The target is a heavy metal transporter from the Terrabacteria group, or possibly one domain of it: MRKIARIENLDCAVCAAKLEKAISDIAGVNAASLNFISQRLSLDINDAEYASAVEKIHKVAKKLEPDCVIKGL

The binder is a nanobody, numbered sequentially along its chain, and it starts as: QVQLQESGGGLVQAGGSLRLSCAASGSISSLRFTGWYRQAPGKEREQVAGIKSDGITNYADSVKGRFTISRDNDTVYLQMNSLKPEDTAVYYCAAISRVLTEYGELYFYWGQGTQVTVSS

Co-folded model of the target and the binder:
Amino acid sequence: MRKIARIENLDCAVCAAKLEKAISDIAGVNAASLNFISQRLSLDINDAEYASAVEKIHKVAKKLEPDCVIKGL
Amino acid sequence: QVQLQESGGGLVQAGGSLRLSCAASGSISSLRFTGWYRQAPGKEREQVAGIKSDGITNYADSVKGRFTISRDNDTVYLQMNSLKPEDTAVYYCAAISRVLTEYGELYFYWGQGTQVTVSS
Repeated sequence: MRKIARIENLDCAVCAAKLEKAISDIAGVNAASLNFISQRLSLDINDAEYASAVEKIHKVAKKLEPDCVIKGL
Repeated sequence: QVQLQESGGGLVQAGGSLRLSCAASGSISSLRFTGWYRQAPGKEREQVAGIKSDGITNYADSVKGRFTISRDNDTVYLQMNSLKPEDTAVYYCAAISRVLTEYGELYFYWGQGTQVTVSS
């Protein structure tokens, strides 16, 4: 399942790279790309694990970047 | 920049086995995910199985326990056991790269597809 989400309140390119890596490591996430300039998170998520993966994405984002908000998942 | 070539499709009776291969060539070091998708006539393409660059695998619920994905360097295999007529489809190899561009997009590469037909 391909998704394009927006990520708000992410103000550091190094932070974006760390967040992208953490999201990419989630078991149900096949691939992730976080574009810091456009604030776009591109995802391919396993269909069977979609709900679980979305929950983990939000948890990882809150842990690493407490002020950021991911919309469109 | 990435070419994918499937092989191993064919006609098999229900309960039989096939092994699909997907050979990748070109700029393959950027691949994050390689997987198998299938499309039956009149249906949308669906993910069957995938393997991430770190070796983590995933499967559609309909094939769990019957299909096994594996990787040997630049070749990804799908071992399909206990085949059923509903597994009849064109099977596509696909790969996802993370391309560092001003857009930061995921790039999808597709093979040409290989037909798998399971007769009863």

The site runs from a target helix carrying K21, S24 and D25, through a short loop, onto strands carrying N30 to S33, S42 to D44, and R2 and I4. The binder's CDR2 faces the helix and loop, CDR1 lies against target N30 and A31, and CDR3 extends across the strands. Every structure and outcome here is a computed prediction, untested by experiment. We compare each mutant with the reference, meaning the best design so far.

We begin with D54→R/F108→Q. In CDR2, D54 sits near the target's equally negative D25, while F108 in CDR3 rests against target R2 and D44. The modelled interaction gets much stronger, and this mutant becomes the reference. R54 forms a salt bridge with D25, despite the target's positive K21 nearby, and Q108 only grazes R2 and D44. Turning repulsion into attraction is a plausible reason, as is putting a polar group beside two charged residues, but we cannot divide the credit.

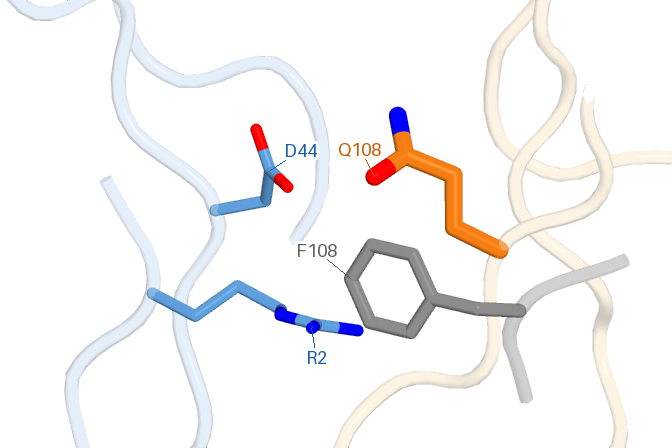
F108→Q beside target R2 and D44, with the old side chain in gray, the new one in orange and target residues in blue. The close-ups each come from a single predicted structure, whose polar contacts are dashed; the description keeps to bonds found in a majority of the models.

Next comes F33→Y/L106→P. F33 in CDR1 leans on target N30, and L106 in CDR3 covers target A31, S42, L43 and D44. The result is a much weaker modelled interaction, with no reliable placement of the binder. Proline restricts the backbone and could distort CDR3, while tyrosine's added hydroxyl may not fit beside N30.

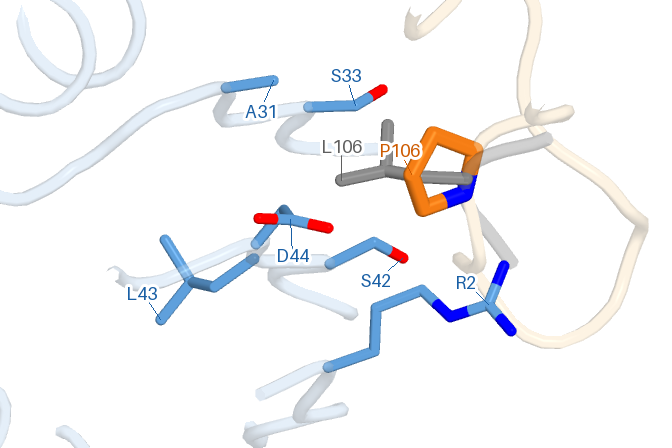
L106→P laid onto the reference pose, among target R2, A31, S33, S42, L43 and D44.

Now take K52→Q/L106→P. K52 in CDR2 donates hydrogen bonds to the target backbone at S24, I26 and V29 and touches N30; L106 lies on the strands. In the model the interaction gets far weaker, and no dependable pose emerges. Lysine's charged tip suits the carbonyl oxygens exposed where a helix ends, and a shorter, neutral glutamine probably serves them less well. The proline could also be responsible.

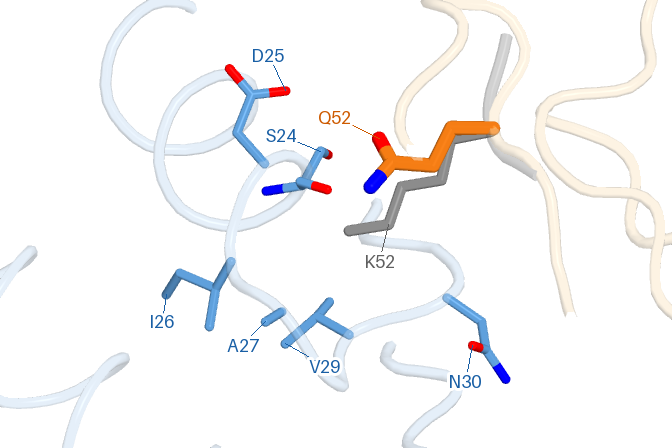
K52→Q superimposed on the reference pose, beside target S24 to A27, V29 and N30.

With R54→N/Q108→F, we change the arginine paired with target D25 and the glutamine that skims target R2 and D44. This makes the modelled interaction much weaker. N54 hardly reaches D25, while F108 settles back against R2 and D44. Losing the salt bridge probably matters, and the restored aromatic contact either fails to compensate or carries a cost of its own.

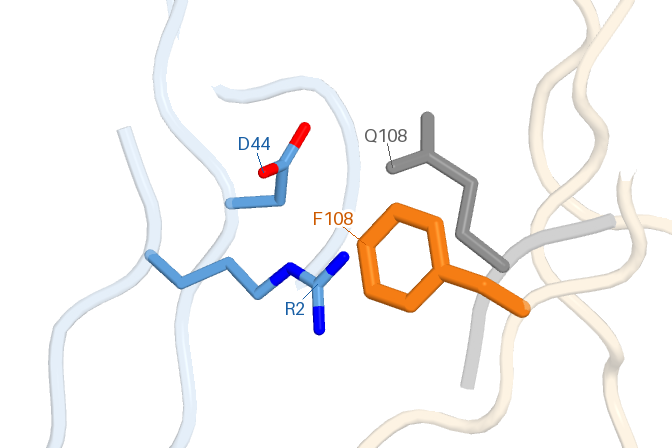
Q108→F next to target R2 and D44.

Consider F33→H/L106→D, which replaces the ring against target N30 and the leucine over target A31 and S42 to D44. The predicted interaction weakens sharply, leaving the binder's position uncertain. Aspartate would bring a negative charge close to D44 and remove a nonpolar contact. Histidine, smaller and more polar than phenylalanine, may add to the loss.

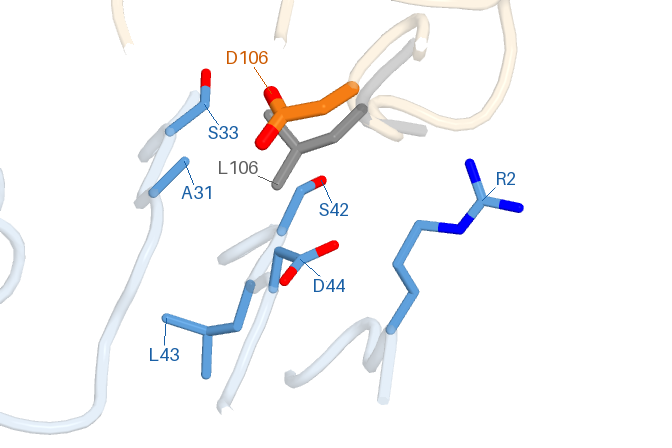
L106→D placed on the reference pose, with target R2, A31, S33 and S42 to D44.

The next mutant is R32→Y/R54→K. In the reference, R32 of CDR1 touches target A31 and hydrogen bonds to the backbone of A32, and R54 pairs with target D25. Here the modelled interaction gets weaker. K54 keeps the salt bridge, and Y32 still touches A31 but lacks the hydrogen bond. CDR3 shifts its contacts too: R98 gains a hydrogen bond to target S33, while L100, Y103 and E105 lose their contacts with target S33, R40 and I4. Keeping the charge at 54 is apparently not enough.

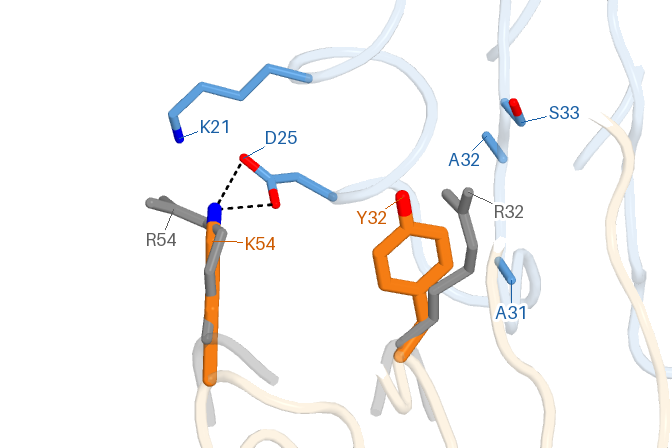
R32→Y/R54→K with target K21, D25, A31, A32 and S33.

In F33→I/L106→V, both side chains stay hydrophobic, one where phenylalanine meets target N30 and the other where leucine spans the strands. We get a far weaker modelled interaction and no trustworthy pose. Both new residues are smaller and branch close to the backbone, so reach and shape probably matter at one or both positions.

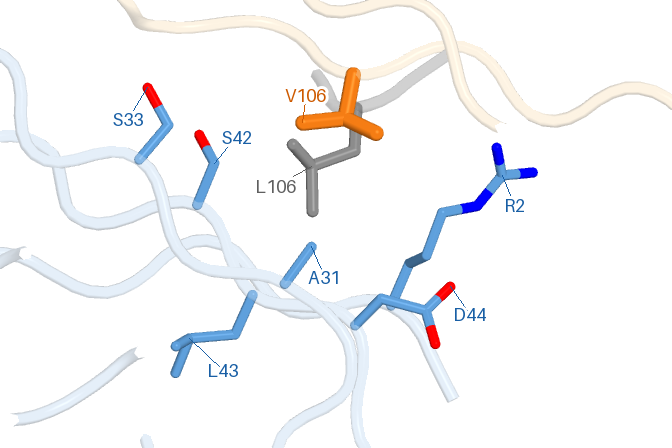
L106→V overlaid on the reference pose, near target R2, A31, S33 and S42 to D44.

R32→Y/R54→L again replaces the arginine on target A31 and A32 and the arginine paired with target D25. The interaction comes out weaker in the model. Y32 retains only the A31 contact, and L54 brushes target K21 with no salt bridge. Among several changes in CDR3, G104 loses its backbone hydrogen bond to target S42. The missing polar contacts may explain the decline, though the shared tyrosine could be a burden in both mutants that carry it.

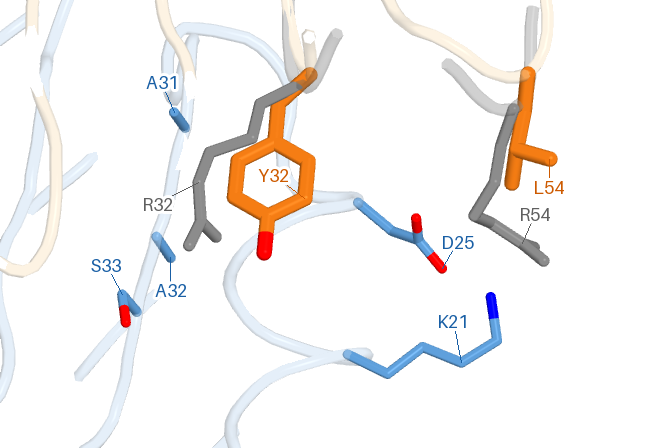
R32→Y/R54→L alongside target K21, D25 and A31 to S33.

Turn to K52→M/I96→M. K52 bonds to the target backbone at the end of the helix, and I96 in CDR3 sits against target A31 and D44. The modelled interaction becomes much weaker, and the binder cannot be placed with confidence. Methionine has roughly lysine's length but cannot donate those hydrogen bonds, which is a likely cause. A more flexible side chain at 96 may contribute.

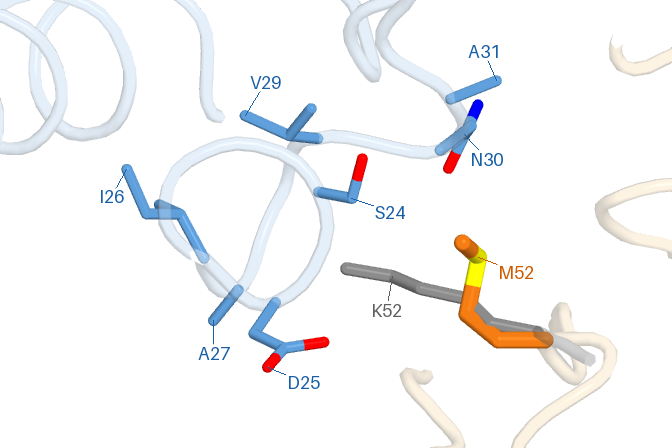
K52→M set on the reference pose, with target S24 to A27 and V29 to A31.

F33→H/K52→R alters two residues that touch target N30, with K52 also bonding to the backbone of target S24, I26 and V29. The prediction is a much weaker interaction, without a settled pose. Arginine preserves the charge, but its broad, flat tip may not fit where lysine's compact one does. Since histidine comes with it, that remains a guess.

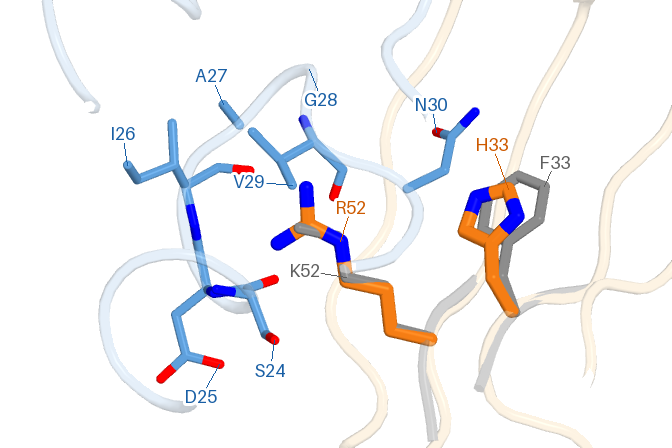
F33→H/K52→R laid over the reference pose, beside target S24 through N30.

Then we have F33→N/L106→V, at the ring on target N30 and the leucine on target A31 and S42 to D44. The modelled interaction weakens greatly, and there is no reliable complex to inspect. Asparagine could in principle hydrogen bond with N30, but both substitutions remove nonpolar surface, which may count for more.

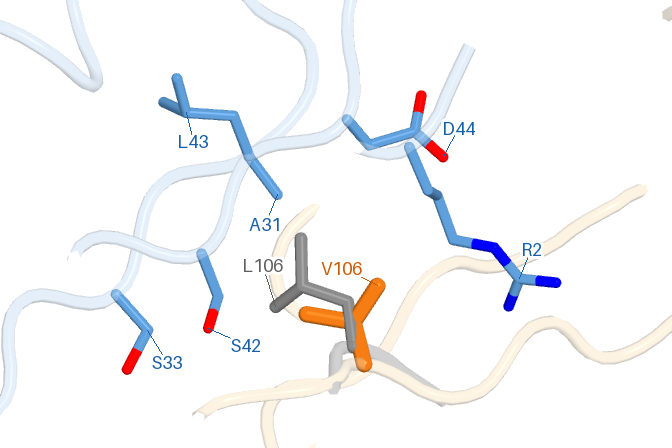
L106→V mapped onto the reference pose, among target R2, A31, S33 and S42 to D44.

L100→Y/L106→G changes two CDR3 leucines, the first touching target S33 and the second covering the adjacent patch around A31 and L43. This pair leaves the modelled interaction far weaker. The binder shifts, with Y100 just grazing target S42 and G106 just grazing target R2. Binder R32, Y103 and E105 lose contacts as well. Glycine removes a side chain and loosens the backbone, so CDR3 may lose its seat, although the bulky tyrosine could also displace it.

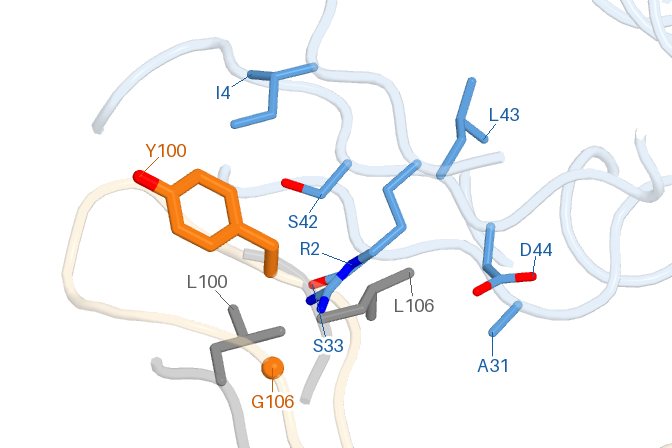
L100→Y/L106→G with target R2, I4, A31, S33 and S42 to D44.

Now look at F33→N/Y103→W. F33 lies against target N30, and Y103 in CDR3 makes a backbone hydrogen bond with target R40. The interaction is predicted to get much weaker, and its geometry is unresolved. A backbone bond need not depend on the side chain, so suspicion leans toward the lost ring at 33, but tryptophan's bulk cannot be excluded.

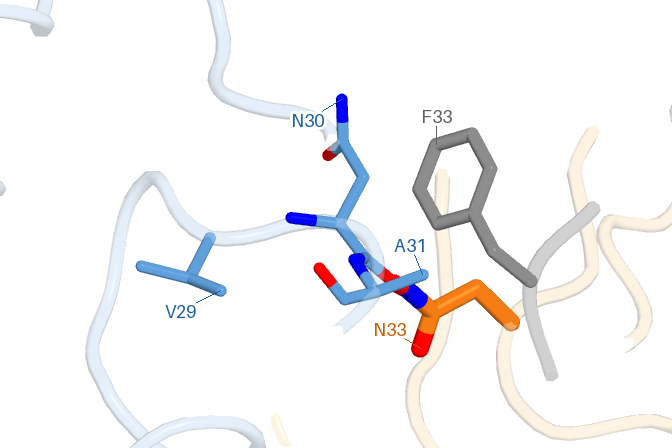
F33→N next to target V29, N30 and A31.

Y103→E/L106→F replaces that same tyrosine by target R40, along with the leucine on target A31 and S42 to D44. The modelled interaction gets stronger, and we carry both substitutions into a new reference. E103 only skims target I4 and R40. F106 gives up D44 but reaches target A32 and S33, and it makes a backbone hydrogen bond with target R2. Binder E105 now forms a salt bridge with R2, while R32 and I96 lose contact with A31. The gain may come from CDR3 settling differently as a whole.

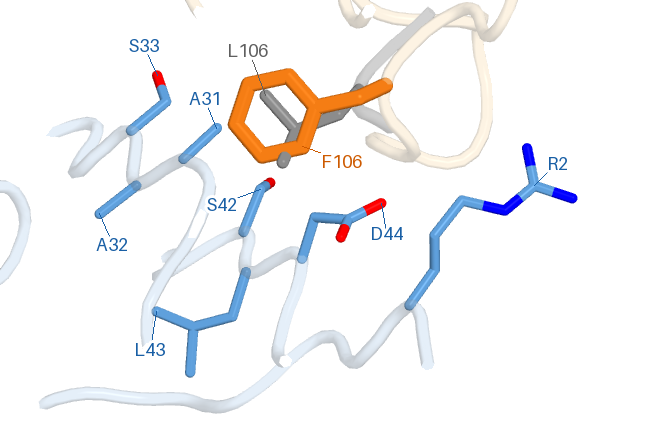
L106→F among target R2, A31 to S33 and S42 to D44.

From there we try L100→A/G104→R. L100 now rests on target S42, and G104 makes a backbone hydrogen bond with that same residue. A weaker modelled interaction follows. A100 has no lasting contact, and R104 puts a positive charge near target R2. Binder E105 loses its salt bridge with R2 and its contact with target I4. Repulsion and lost packing are plausible causes, and new hydrogen bonds to target S33 and N46 do not make up the difference.

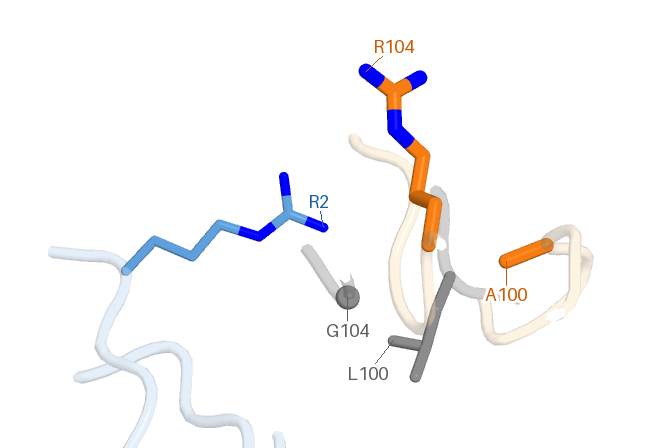
L100→A/G104→R near target R2, with the reference binder laid onto the mutant's pose.

In N58→G/F106→L, the CDR2 asparagine being replaced hydrogen bonds to target E49, and the phenylalanine covers target A31 to S33, S42 and L43. The model gives a stronger interaction, so this becomes the reference. G58 makes no steady contact. L106 keeps the backbone bond with target R2 and regains target D44, and binder I96 returns to A31. Leucine may fit better beside I96, and phenylalanine is evidently unnecessary for the bond with R2. The contacts do not explain any benefit from glycine.

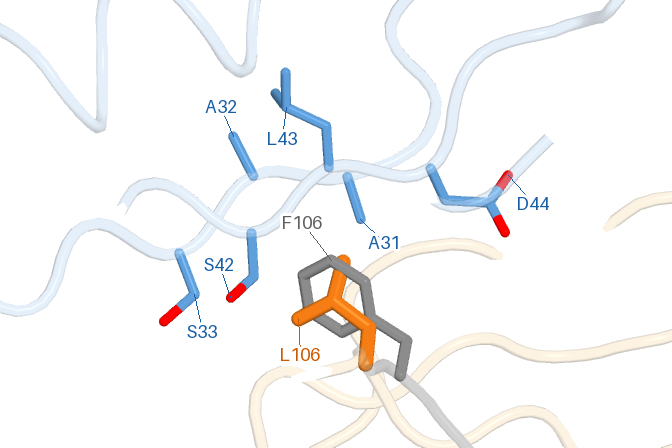
F106→L against target A31 to S33 and S42 to D44.

Now take I96→T/L100→I. I96 lies against target N30, A31 and D44, while L100 makes only glancing contact with target S33 and S42. The modelled interaction gets much weaker, with no convincing pose. Threonine is smaller and more polar than isoleucine and may fill that space poorly, though the altered branching at 100 could also disturb the loop.

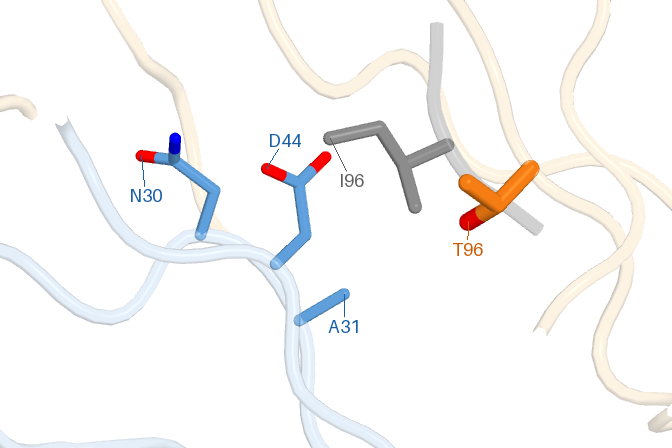
I96→T beside target N30, A31 and D44.

The best design overall carries D54→R/N58→G/Y103→E/F108→Q, with leucine restored at 106, and its modelled interaction is much stronger than that of the starting design. Its sequence is: QVQLQESGGGLVQAGGSLRLSCAASGSISSLRFTGWYRQAPGKEREQVAGIKSRGITGYADSVKGRFTISRDNDTVYLQMNSLKPEDTAVYYCAAISRVLTEEGELYQYWGQGTQVTVSS

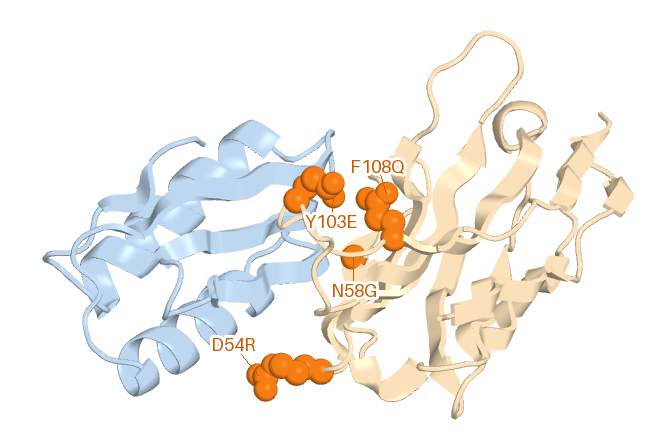
The final complex, with the target in pale blue, the binder in pale orange and side chains that differ from the start as orange spheres.

So what does this target want from a binder? At the helix, the predictions favor lysine at binder position 52, bonding to the backbone of target S24, I26 and V29, and arginine at 54, pairing with target D25. In the middle, they favor phenylalanine at 33 and isoleucine at 96 around target N30 and A31, with framework Q47 supplying a hydrogen bond to N30. On the strands, position 106 suits a sizeable hydrophobic side chain, leucine or phenylalanine. Polar partners surround it in the confidently predicted final interface: binder E105 pairs with target R2, Q108 bonds to target D44, and G104 makes a backbone bond with target S42.

The predictions disfavor like charges facing target D25, D44 or R2, a short side chain or proline at 106, tyrosine at 32, and the replacements tried for F33, K52 and I96. Because the substitutions all come in pairs, these are patterns across mutants, and each single residue's share remains an inference.